# Reading a nanobody interface on WDR55

The surface this nanobody covers on Arabidopsis thaliana WD repeat-containing protein 55 (WDR55) is a patchwork of loops and strands, where acidic and polar side chains mix with aromatic and aliphatic ones. All structures and binding effects described here are computed predictions rather than measurements.

Target sequence: MEIDLGANAFGIDFHPSTNLVAAGLIDGHLHLYRYDSDSSLVRERKVRAHKESCRAVRFIDDGQRIVTASADCSILATDVETGAQVAHLENAHEDAVNTLINVTETTIASGDDKGCVKIWDTRQRSCSHEFNAHEDYISGMTFASDSMKLVVTSGDGTLSVCNLRTSKVQSQSEFSEDELLSVVIMKNGRKVICGTQNGTLLLYSWGFFKDCSDRFVDLAPNSVDALLKLDEDRLITGCDNGIISLVGILPNRIIQPIGSHDYPIEDLALSHDKKFLGSTAHDSMLKLWNLEEILEGSNVNSGNASGAAEDSDSDNDGMDLDNDPSKSSKGSKRKTKSKANTLNATNNFFADL

Starting nanobody (VHH) sequence: DVQLVESGGGLVQPGGSLRLSCAASGFTFNTYWVSWFRQAPGKEREFIGAISKTGAQTYYADSEKGRFTISRDNSKNTLYLQMNSLRPEDTAVYYCAAQTRYFIGYPSFYDYWGQGTLVTVSS

The two are predicted to dock like this:
């Protein structure tokens, strides 16, 4: 199911318990859509959240509020039920705020175009931590609640690990030869996976962040702008050729296509029950993909004793690469939000403490 | 200093062809998406098309599909626009622009702009 948003969306997030999805738009609006299994996708609310582009969106407080971040350097909280502004952090950053994730029930993390990461207490509306490990835009963040560590990727080609208990940057990778665009934690916390501008996934072992331990090369001819954790062995990729794929990690393989847009993928998200995948692209579209139906066909094929023949990614080597207006992120801004960050942060958000 | 310098504009008859060039300097060209825009007198700036960092992907505005071809040579730091079957309504100032991030086709997301080159299509 799909809907024309009337403008491009930078980010989407799903409500943690109901059939709602939020989108932050280039014109500064926040849209809220209700969906159901009968392919109904209806705009429930439209809010003019910011005067400049709305670059990131996250549900907080069990879905009672939505936090948005903007190119105007501000962070805004909106009441979901009324659409009313409940908090406004004017000048939250000195530069455009392009990423948000949930950290704990009462904290969020934000990243800006110049590499600054801030942690906010949503109750006190104050910055509790600031990390300045990066020399270029923050491209992705994910949180490991068991160790209270924030993993941050940047257009400067490095990954950093920020320890929220000590308020220190605990480690930072060497330059990876390419911009890092997206990040997820997999394999029960043992692996950190980064998408890159050249279409490679870099796999880091937890605790050994100086250099990657493995690479998934030739995933796509162009950038991997969005990563989304499906489970501990599989992730969903969104690439600047418009293709959305299910990808296995260790063993590394393209399992199957999920869907596509005619333009580069901007963001991916999973519904709270993992039944739907939401995607946005440079085409002003919000698309919801029924993962239950798509993956049920895959599960039937994967259950075949000829599992090598189930390597249905035989069309995996760049099939459908004809629509790929990549947003470049080297040396300047790449706004990409991995929904594995959202999923991990949501779990960490409720499990933290 | 960053510079984008368009060249190859001029007067051409309807049905004719023209190739524009955009020479880049002062930044790492192969790390940028590059695009062509045009602005006719009294009109808003209009997106023509974009090409990815490596040249592997190209995108065109619907109105320009089939007539215009974007290419790049990263070894020469140069962007090209081949325009065929030109019509009087193609008369405009043509700009090259470079970006590394965000949506293609939105002028506010481009970090660098050329001064433009005039193309006049007239009999």
């Amino acid at each position: 199911m799909e809907i024309d948003l009337g403008a491009n969306a930078f980010g989407i997030d799903f409500h943690p318990s109901t059939n709602l999805v939020a989108a932050g738009l280039i014109d500064g609006h926040l849209h809220l859509y209700r969906y159901d299994s009968d392919s109904s996708l209806v705009r429930e609310r439209k809010v003019r959240a910011h005067k400049e582009s709305c670059r990131a969106v996250r549900f907080i407080d069990d879905g009672q509020r939505i936090v948005t971040a903007s190119a105007d350097c501000s962070i805004l909280a909106t009441d979901v039920e009324t659409g009313a502004q409940v908090a406004h952090l004017e000048n939250a950053h000195e530069d455009a705020v392009n990423t948000l994730i949930n950290v704990t029930e009462t904290t969020i993390a934000s990243g800006d175009d110049k590499g600054c990461v801030k942690i906010w207490d949503t109750r006190q509306r104050s910055c509790s931590h600031e990390f300045n490990a990066h020399e270029d835009y923050i491209s992705g963040m994910t949180f490991a609640s068991d160790s209270m560590k924030l993993v941050v990727t940047s257009g400067d080609g490095t990954l950093s690990v920020c320890n929220l208990r000590t308020s220190k940057v605990q480690s930072q990778s060497e330059f990876s030869e390419d911009e890092l665009l997206s990040v997820v934690i997999m394999k029960n916390g043992r692996k950190v996976i980064c998408g890159t501008q050249n279409g490679t996934l870099l796999l880091y072992s937890w605790g050994f962040f100086k250099d990657c331990s493995d690479r998934f090369v030739d995933l796509a001819p162009n950038s991997v702008d969005a990563l989304l954790k499906l489970d501990e062995d599989r992730l969903i990729t969104g690439c600047d050729n418009g293709i959305i794929s299910l990808v296995g990690i260790l063993p590394n393989r393209i399992i199957q296509p999920i869907g596509s847009h005619d333009y580069p993928i901007e963001d991916l998200a999973l519904s709270h029950d993992k039944k739907f995948l939401g995607s946005t692209a440079h085409d002003s579209m919000l698309k919801l993909w029924n993962l239950e139906e798509i993956l049920e066909g895959s599960n039937v094929n994967s259950g075949n004793a000829s599992g090598a023949a189930e390597d249905s990614d035989s069309d995996n080597d760049g099939m459908d690469l004809d629509n790929d207006p990549s947003k470049s992120s080297k040396g300047s801004k790449r706004k990409t939000k991995s929904k594995a960050n959202t999923l991990n942060a949501t779990n960490n958000f409720f499990a933290d403490l | 200093d960053v510079q984008l310098v368009e060249s190859g504009g001029g007067l051409v008859q309807p049905g004719g062809s023209l190739r524009l060039s955009c020479a880049a300097s002062g930044f790492t060209f192969n790390t940028y998406w590059v695009s062509w825009f045009r602005q006719a007198p009294g009109k808003e700036r209009e997106f023509i098309g974009a090409i990815s960092k490596t040249g592997a992907q190209t995108y065109y505005a619907d109105s320009e599909k089939g007539r215009f071809t974007i290419s790049r040579d990263n070894s020469k730091n140069t962007l090209y626009l081949q325009m065929n079957s030109l019509r009087p309504e193609d008369t405009a100032v043509y700009y090259c622009a470079a970006q590394t991030r965000y949506f293609i086709g939105y002028p506010s997301f481009y970090d660098y702009w050329g001064q433009g080159t005039l193309v006049t299509v007239s009999s």

Numbering runs sequentially along each chain and follows no antibody scheme.

At the start, the binder leans mostly on CDR3, its third binding loop. Binder R101 forms a salt bridge with target D113, and binder Y102 hydrogen-bonds to the same aspartate. Binder F103, Y106 and F109 gather around target I26, with both phenylalanines also touching target F10. Binder I104 and, from CDR2, Y59 rest against target Y263. Each mutant below is made from the best design so far and compared with it.

## T31Y

Is T31Y predicted to harm or help the complex? Neither: it is roughly neutral.

Binder T31, in CDR1, has no lasting contact with the target. With tyrosine there, the pose shifts, the residue's backbone hydrogen-bonds to target Q197, and it touches target L353. Binder W33 also settles against target D240, but binder R101 comes close to the like-charged target R55. Gains and repulsion may offset each other, and the starting design stays.

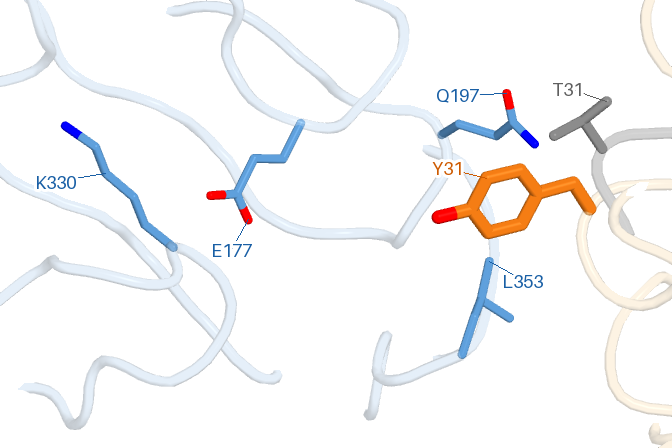
T31Y with the old side chain in gray, the new one in orange, and target residues including Q197 and L353 in blue. These views use one predicted model apiece and draw its polar contacts as dashes; the text goes by what most predictions agree on, which may be fewer bonds.

## T100Y

Does T100Y improve predicted binding? No, it stays about the same.

Binder T100, in CDR3, holds on to nothing in the target. In a shifted pose, tyrosine lies against target Y137 and E179 and hydrogen-bonds to target E179 and K337. A ring with a hydroxyl seems compatible with this aromatic and charged patch, though the contacts do not explain why no benefit follows. The substitution is not kept.

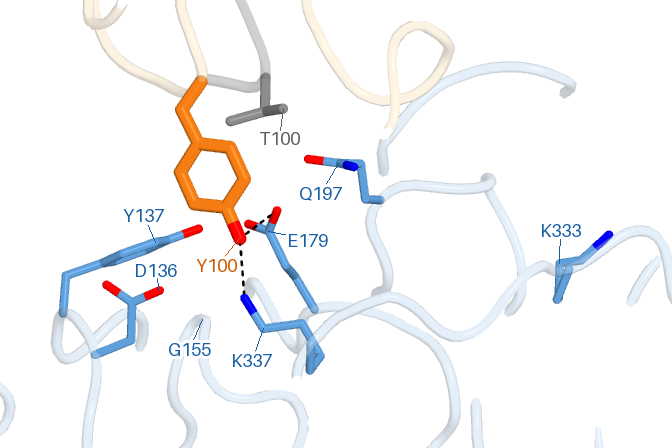
T100Y with target residues including Y137, E179 and K337.

## T31W

Up, down or flat: where does modelled binding go after T31W? Flat.

The pose shifts, and tryptophan reaches target D178, Q197, D322, P325 and S329 where threonine has no regular partner. Its backbone also hydrogen-bonds to target Q197. As with tyrosine, a large ring at this CDR1 position adds contact without a predicted advantage, so the starting design remains the reference.

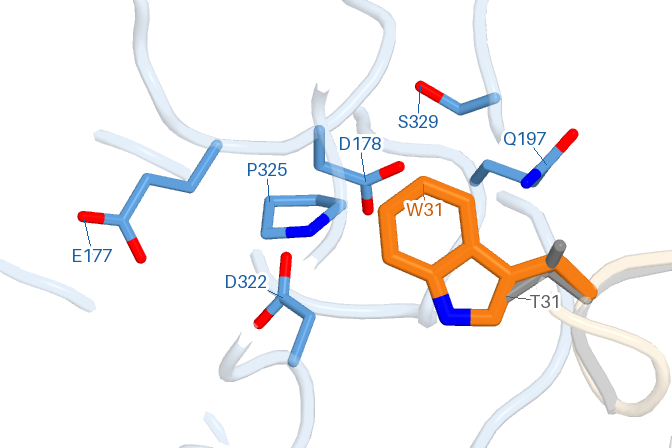
T31W, with the old binder overlaid on the new pose, and target residues including D178, Q197 and P325.

## T31S

What is the expected outcome of T31S relative to the best design so far? Binding is likely slightly improved.

Serine only grazes target Q197, which is little more than threonine does. The pose shifts, however, and binder W33 comes to rest on target D240. Losing a methyl group may let CDR1 settle more comfortably. The W33 contact is not a full explanation, since it also appears in the neutral T31Y mutant. T31S is carried forward.

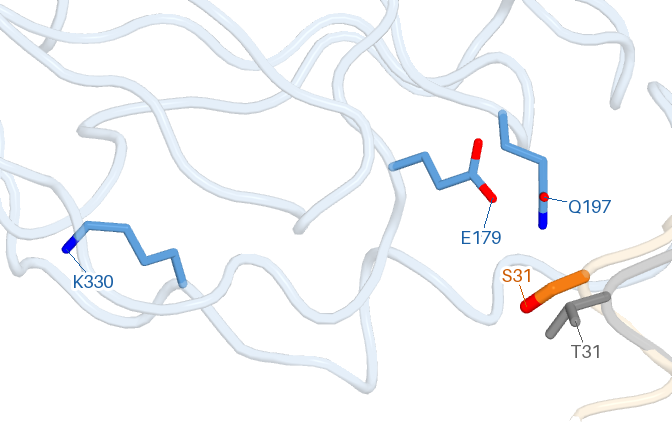
T31S with target E179, Q197 and K330.

## K53H

Is K53H helpful or harmful to the modelled complex? It makes little difference.

Binder K53, in CDR2, lies against target Q197. Histidine preserves that contact, hydrogen-bonds to the backbone of Q197 and touches target N222, while binder S52 gains a hydrogen bond to N222. These polar contacts may make up for giving away lysine's positive charge near an acidic surface. K53H is set aside.

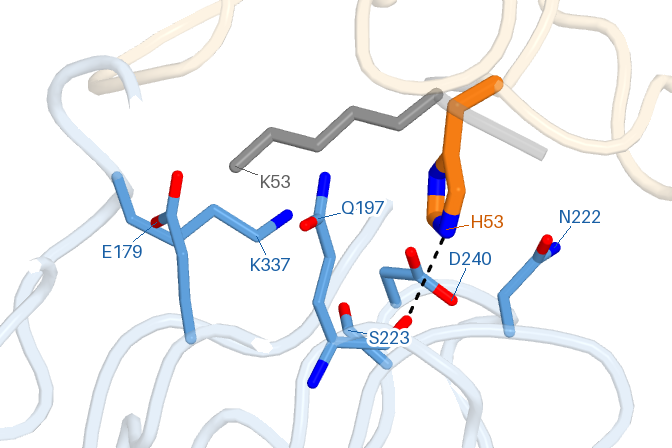
K53H with target residues including Q197, N222 and D240.

## K53Q

Is the nanobody expected to bind better with K53Q? No, it is predicted to bind worse.

Whereas lysine rests on target Q197, the glutamine mutant cannot be placed reliably on the target, so its contacts are unknown. One possibility is that glutamine gives up the charge without the compensation histidine finds. The best design so far keeps its lysine.

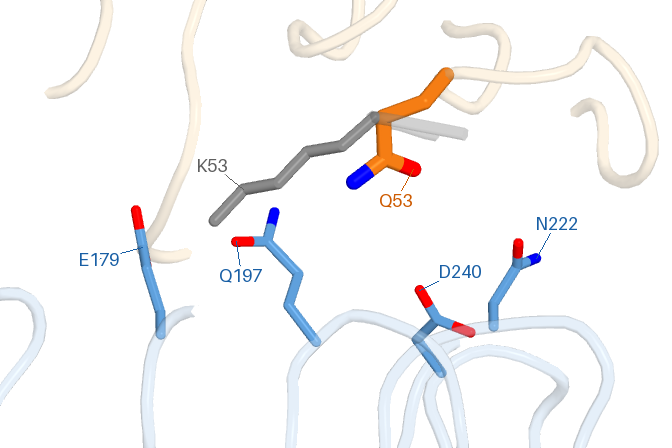
K53Q with target E179, Q197, N222 and D240.

## K53R

Does predicted binding rise, fall or hold level after K53R? It rises.

Arginine lies against target Q197 as lysine does, and adds a hydrogen bond to it and a salt bridge with target D240. Its broad guanidinium group retains the positive charge and offers more hydrogen-bond donors, which plausibly suits a site containing both an amide and a carboxylate. The best design so far becomes T31S+K53R.

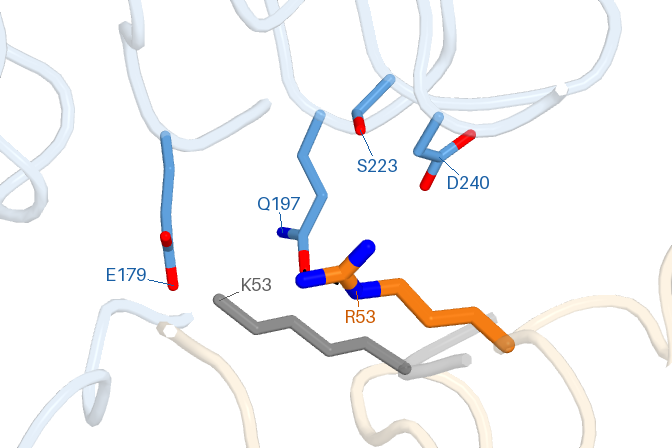
K53R with target E179, Q197, S223 and D240.

## T100F

How is T100F expected to compare with the best design so far? Binding is likely to be severely impaired.

Binder T100 has no persistent contact to lose, yet with phenylalanine the complex has no dependable predicted arrangement. Phenylalanine lacks the hydroxyl of the tolerated tyrosine, so a wholly nonpolar ring may sit poorly near target E179. The comparison is tentative because the two mutants have different parents. T100F is dropped.

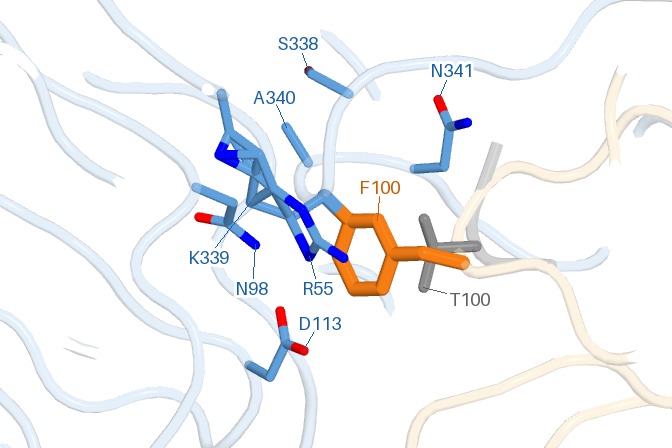
T100F, with the old binder overlaid on the new pose, and target residues including R55, N98 and D113.

## Y32E

Does Y32E hurt or help the predicted complex? Neither, to any clear degree.

Binder position 32, in CDR1, makes no sustained target contact as either tyrosine or glutamate, which may be why it tolerates such different chemistry. Elsewhere, the backbone of binder Y60 gains a hydrogen bond to target Y263, and binder I104 meets target H282, without evident benefit. T31S+K53R stands.

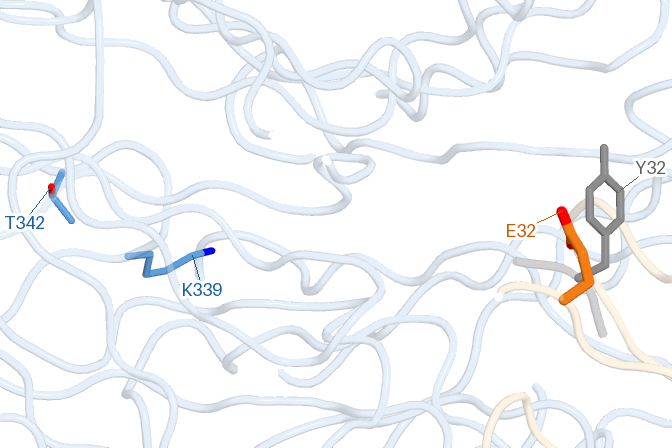
Y32E with target K339 and T342.

## W33L

Does W33L strengthen modelled binding? No, it weakens it greatly.

Binder W33, in CDR1, lies against target D240 and P264. With leucine, no trustworthy pose emerges. Leucine is still hydrophobic but is smaller and lacks the flat indole face, so size and shape probably matter here, either for covering the target or for supporting the binder's own loops. Tryptophan stays.

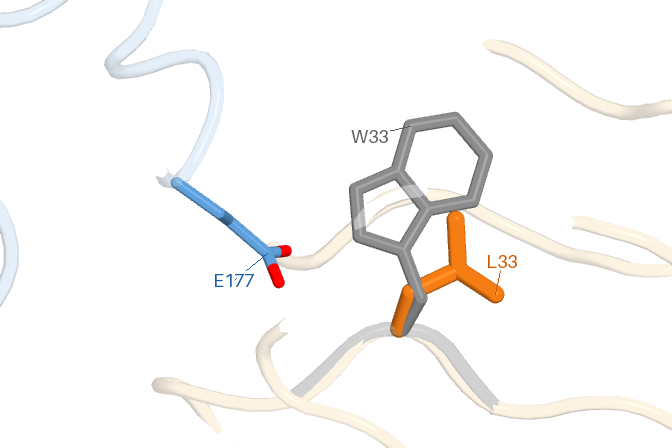
W33L, with the old binder overlaid on the new pose, and target E177.

## T100R

Is computed binding up, down or flat after T100R? Up, by a large margin.

In place of the unengaged threonine, arginine forms salt bridges with target D136 and E179 and lies against target Y137. A long cationic side chain appears to match this acidic patch, consistent with polar tyrosine being tolerated and nonpolar phenylalanine faring badly.

The pose also shifts. Binder T54 hydrogen-bonds to the backbone of target P221, binder A56 touches that proline, and binder I104 meets target H282. Binder R53 loses its salt bridge with target D240, so the gain may reflect the whole rearrangement. The best design so far is now T31S+K53R+T100R.

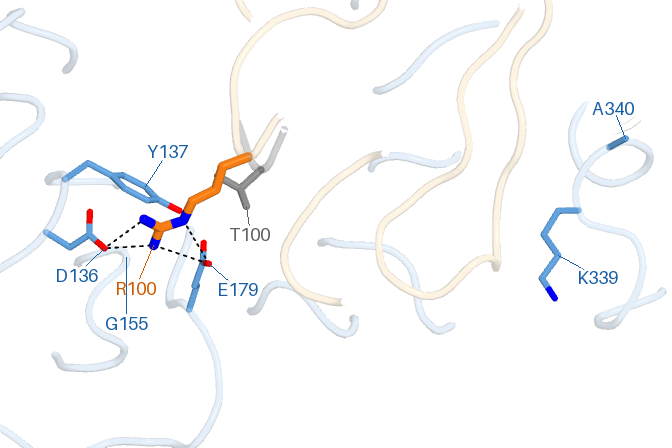
T100R with target residues including D136, Y137 and E179.

## Q57D

What should be expected of Q57D against the best design so far? Binding is likely impaired.

Binder Q57, in CDR2, rests on target N241. Aspartate keeps that contact and hydrogen-bonds to target N222, but brings a negative charge close to target D240. Binder T54 and A56 lose their hold on target P221, although binder R53 regains its salt bridge with D240. Repulsion and the lost contacts probably outweigh the additions, and glutamine is retained.

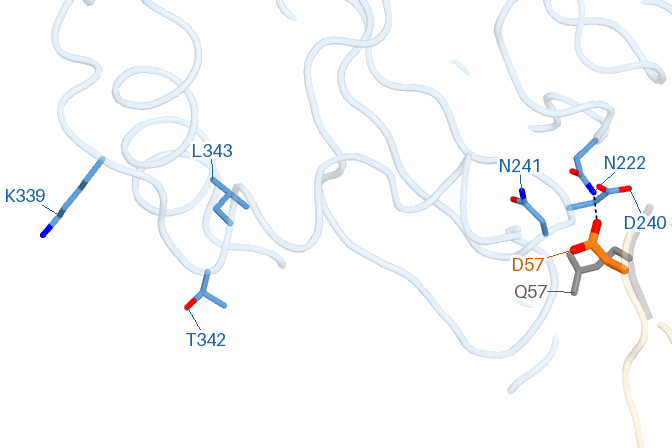
Q57D with target residues including N222, D240 and N241.

## A56Y

Is A56Y a predicted help or hindrance to the complex? It is roughly neutral.

Tyrosine at this CDR2 position touches target P221 just as alanine does. Meanwhile, binder Y59 loses contact with target D262, and binder I104 with target H282. The site seems to accommodate a ring without rewarding it, so alanine stays.

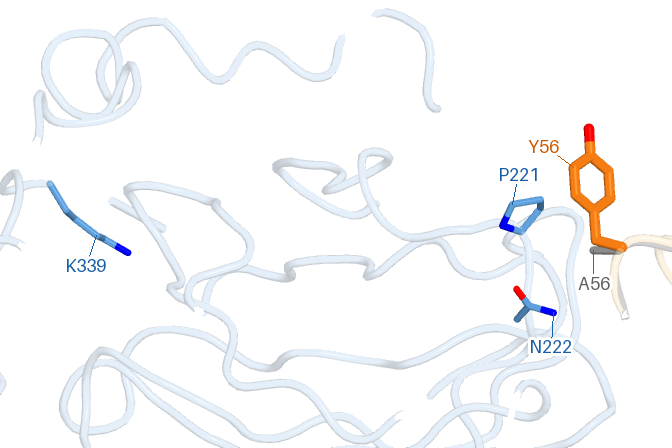
A56Y with target P221, N222 and K339.

## R101L

Is R101L predicted to make the nanobody bind better? No, far worse.

Binder R101, in CDR3, pairs with target D113 and lies against target Y137. Leucine maintains the Y137 contact but cannot form the salt bridge. CDR2 loosens too: binder R53 loses its hydrogen bond to target Q197, and binder T54 and A56 let go of target P221. This suggests that the charge pair helps position the whole binder. Arginine is kept.

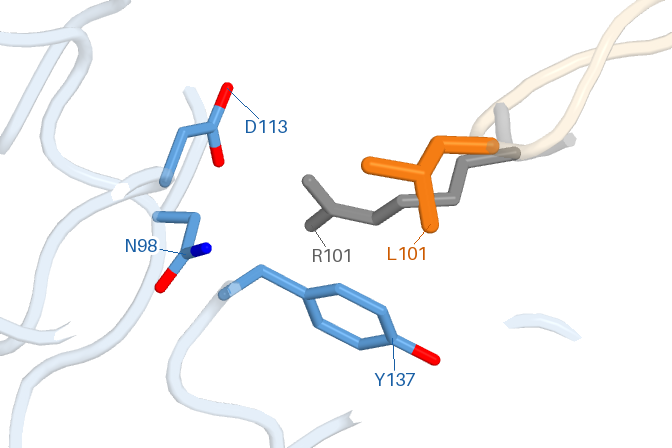
R101L with target N98, D113 and Y137.

## T31S+K53R+T100R

The best design overall is T31S+K53R+T100R. It is predicted to bind far better than the starting nanobody, and its interface is modelled with confidence.

Final sequence: DVQLVESGGGLVQPGGSLRLSCAASGFTFNSYWVSWFRQAPGKEREFIGAISRTGAQTYYADSEKGRFTISRDNSKNTLYLQMNSLRPEDTAVYYCAAQRRYFIGYPSFYDYWGQGTLVTVSS

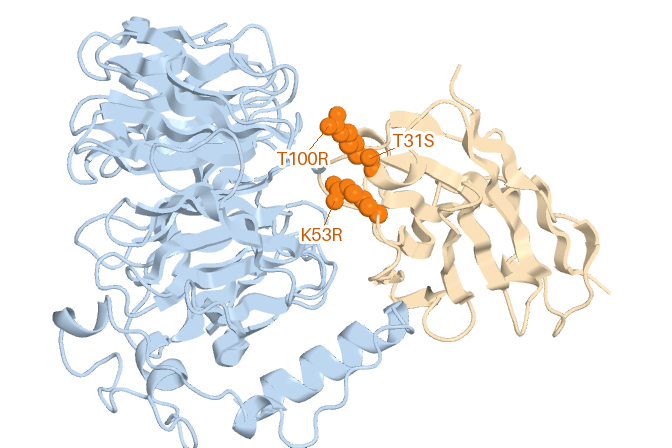
The whole final complex, with the target in pale blue, the binder in pale orange and the side chains that differ from the start as orange spheres.

## What WDR55 asks of a binder

The predictions favor arginine facing the target's acidic and polar loops: binder R100 at target D136 and E179, binder R101 at target D113, and binder R53 at target Q197. They also favor tryptophan at binder position 33, against target D240 and P264, and slightly prefer a small serine at position 31.

The favored model retains a broad aromatic and hydrophobic contact surface. Binder Y102, F103, Y106 and F109 cover the region around target F10 and I26, while binder Y59 and I104 meet target Y263. These positions are not varied, so their importance is inferred from contacts alone.

The predictions argue against leucine at binder position 33 or 101, phenylalanine at 100, glutamine at 53, and a negative charge at 57 beside target D240. Extra aromatic bulk at binder position 31 or 56 is tolerated but brings no expected gain.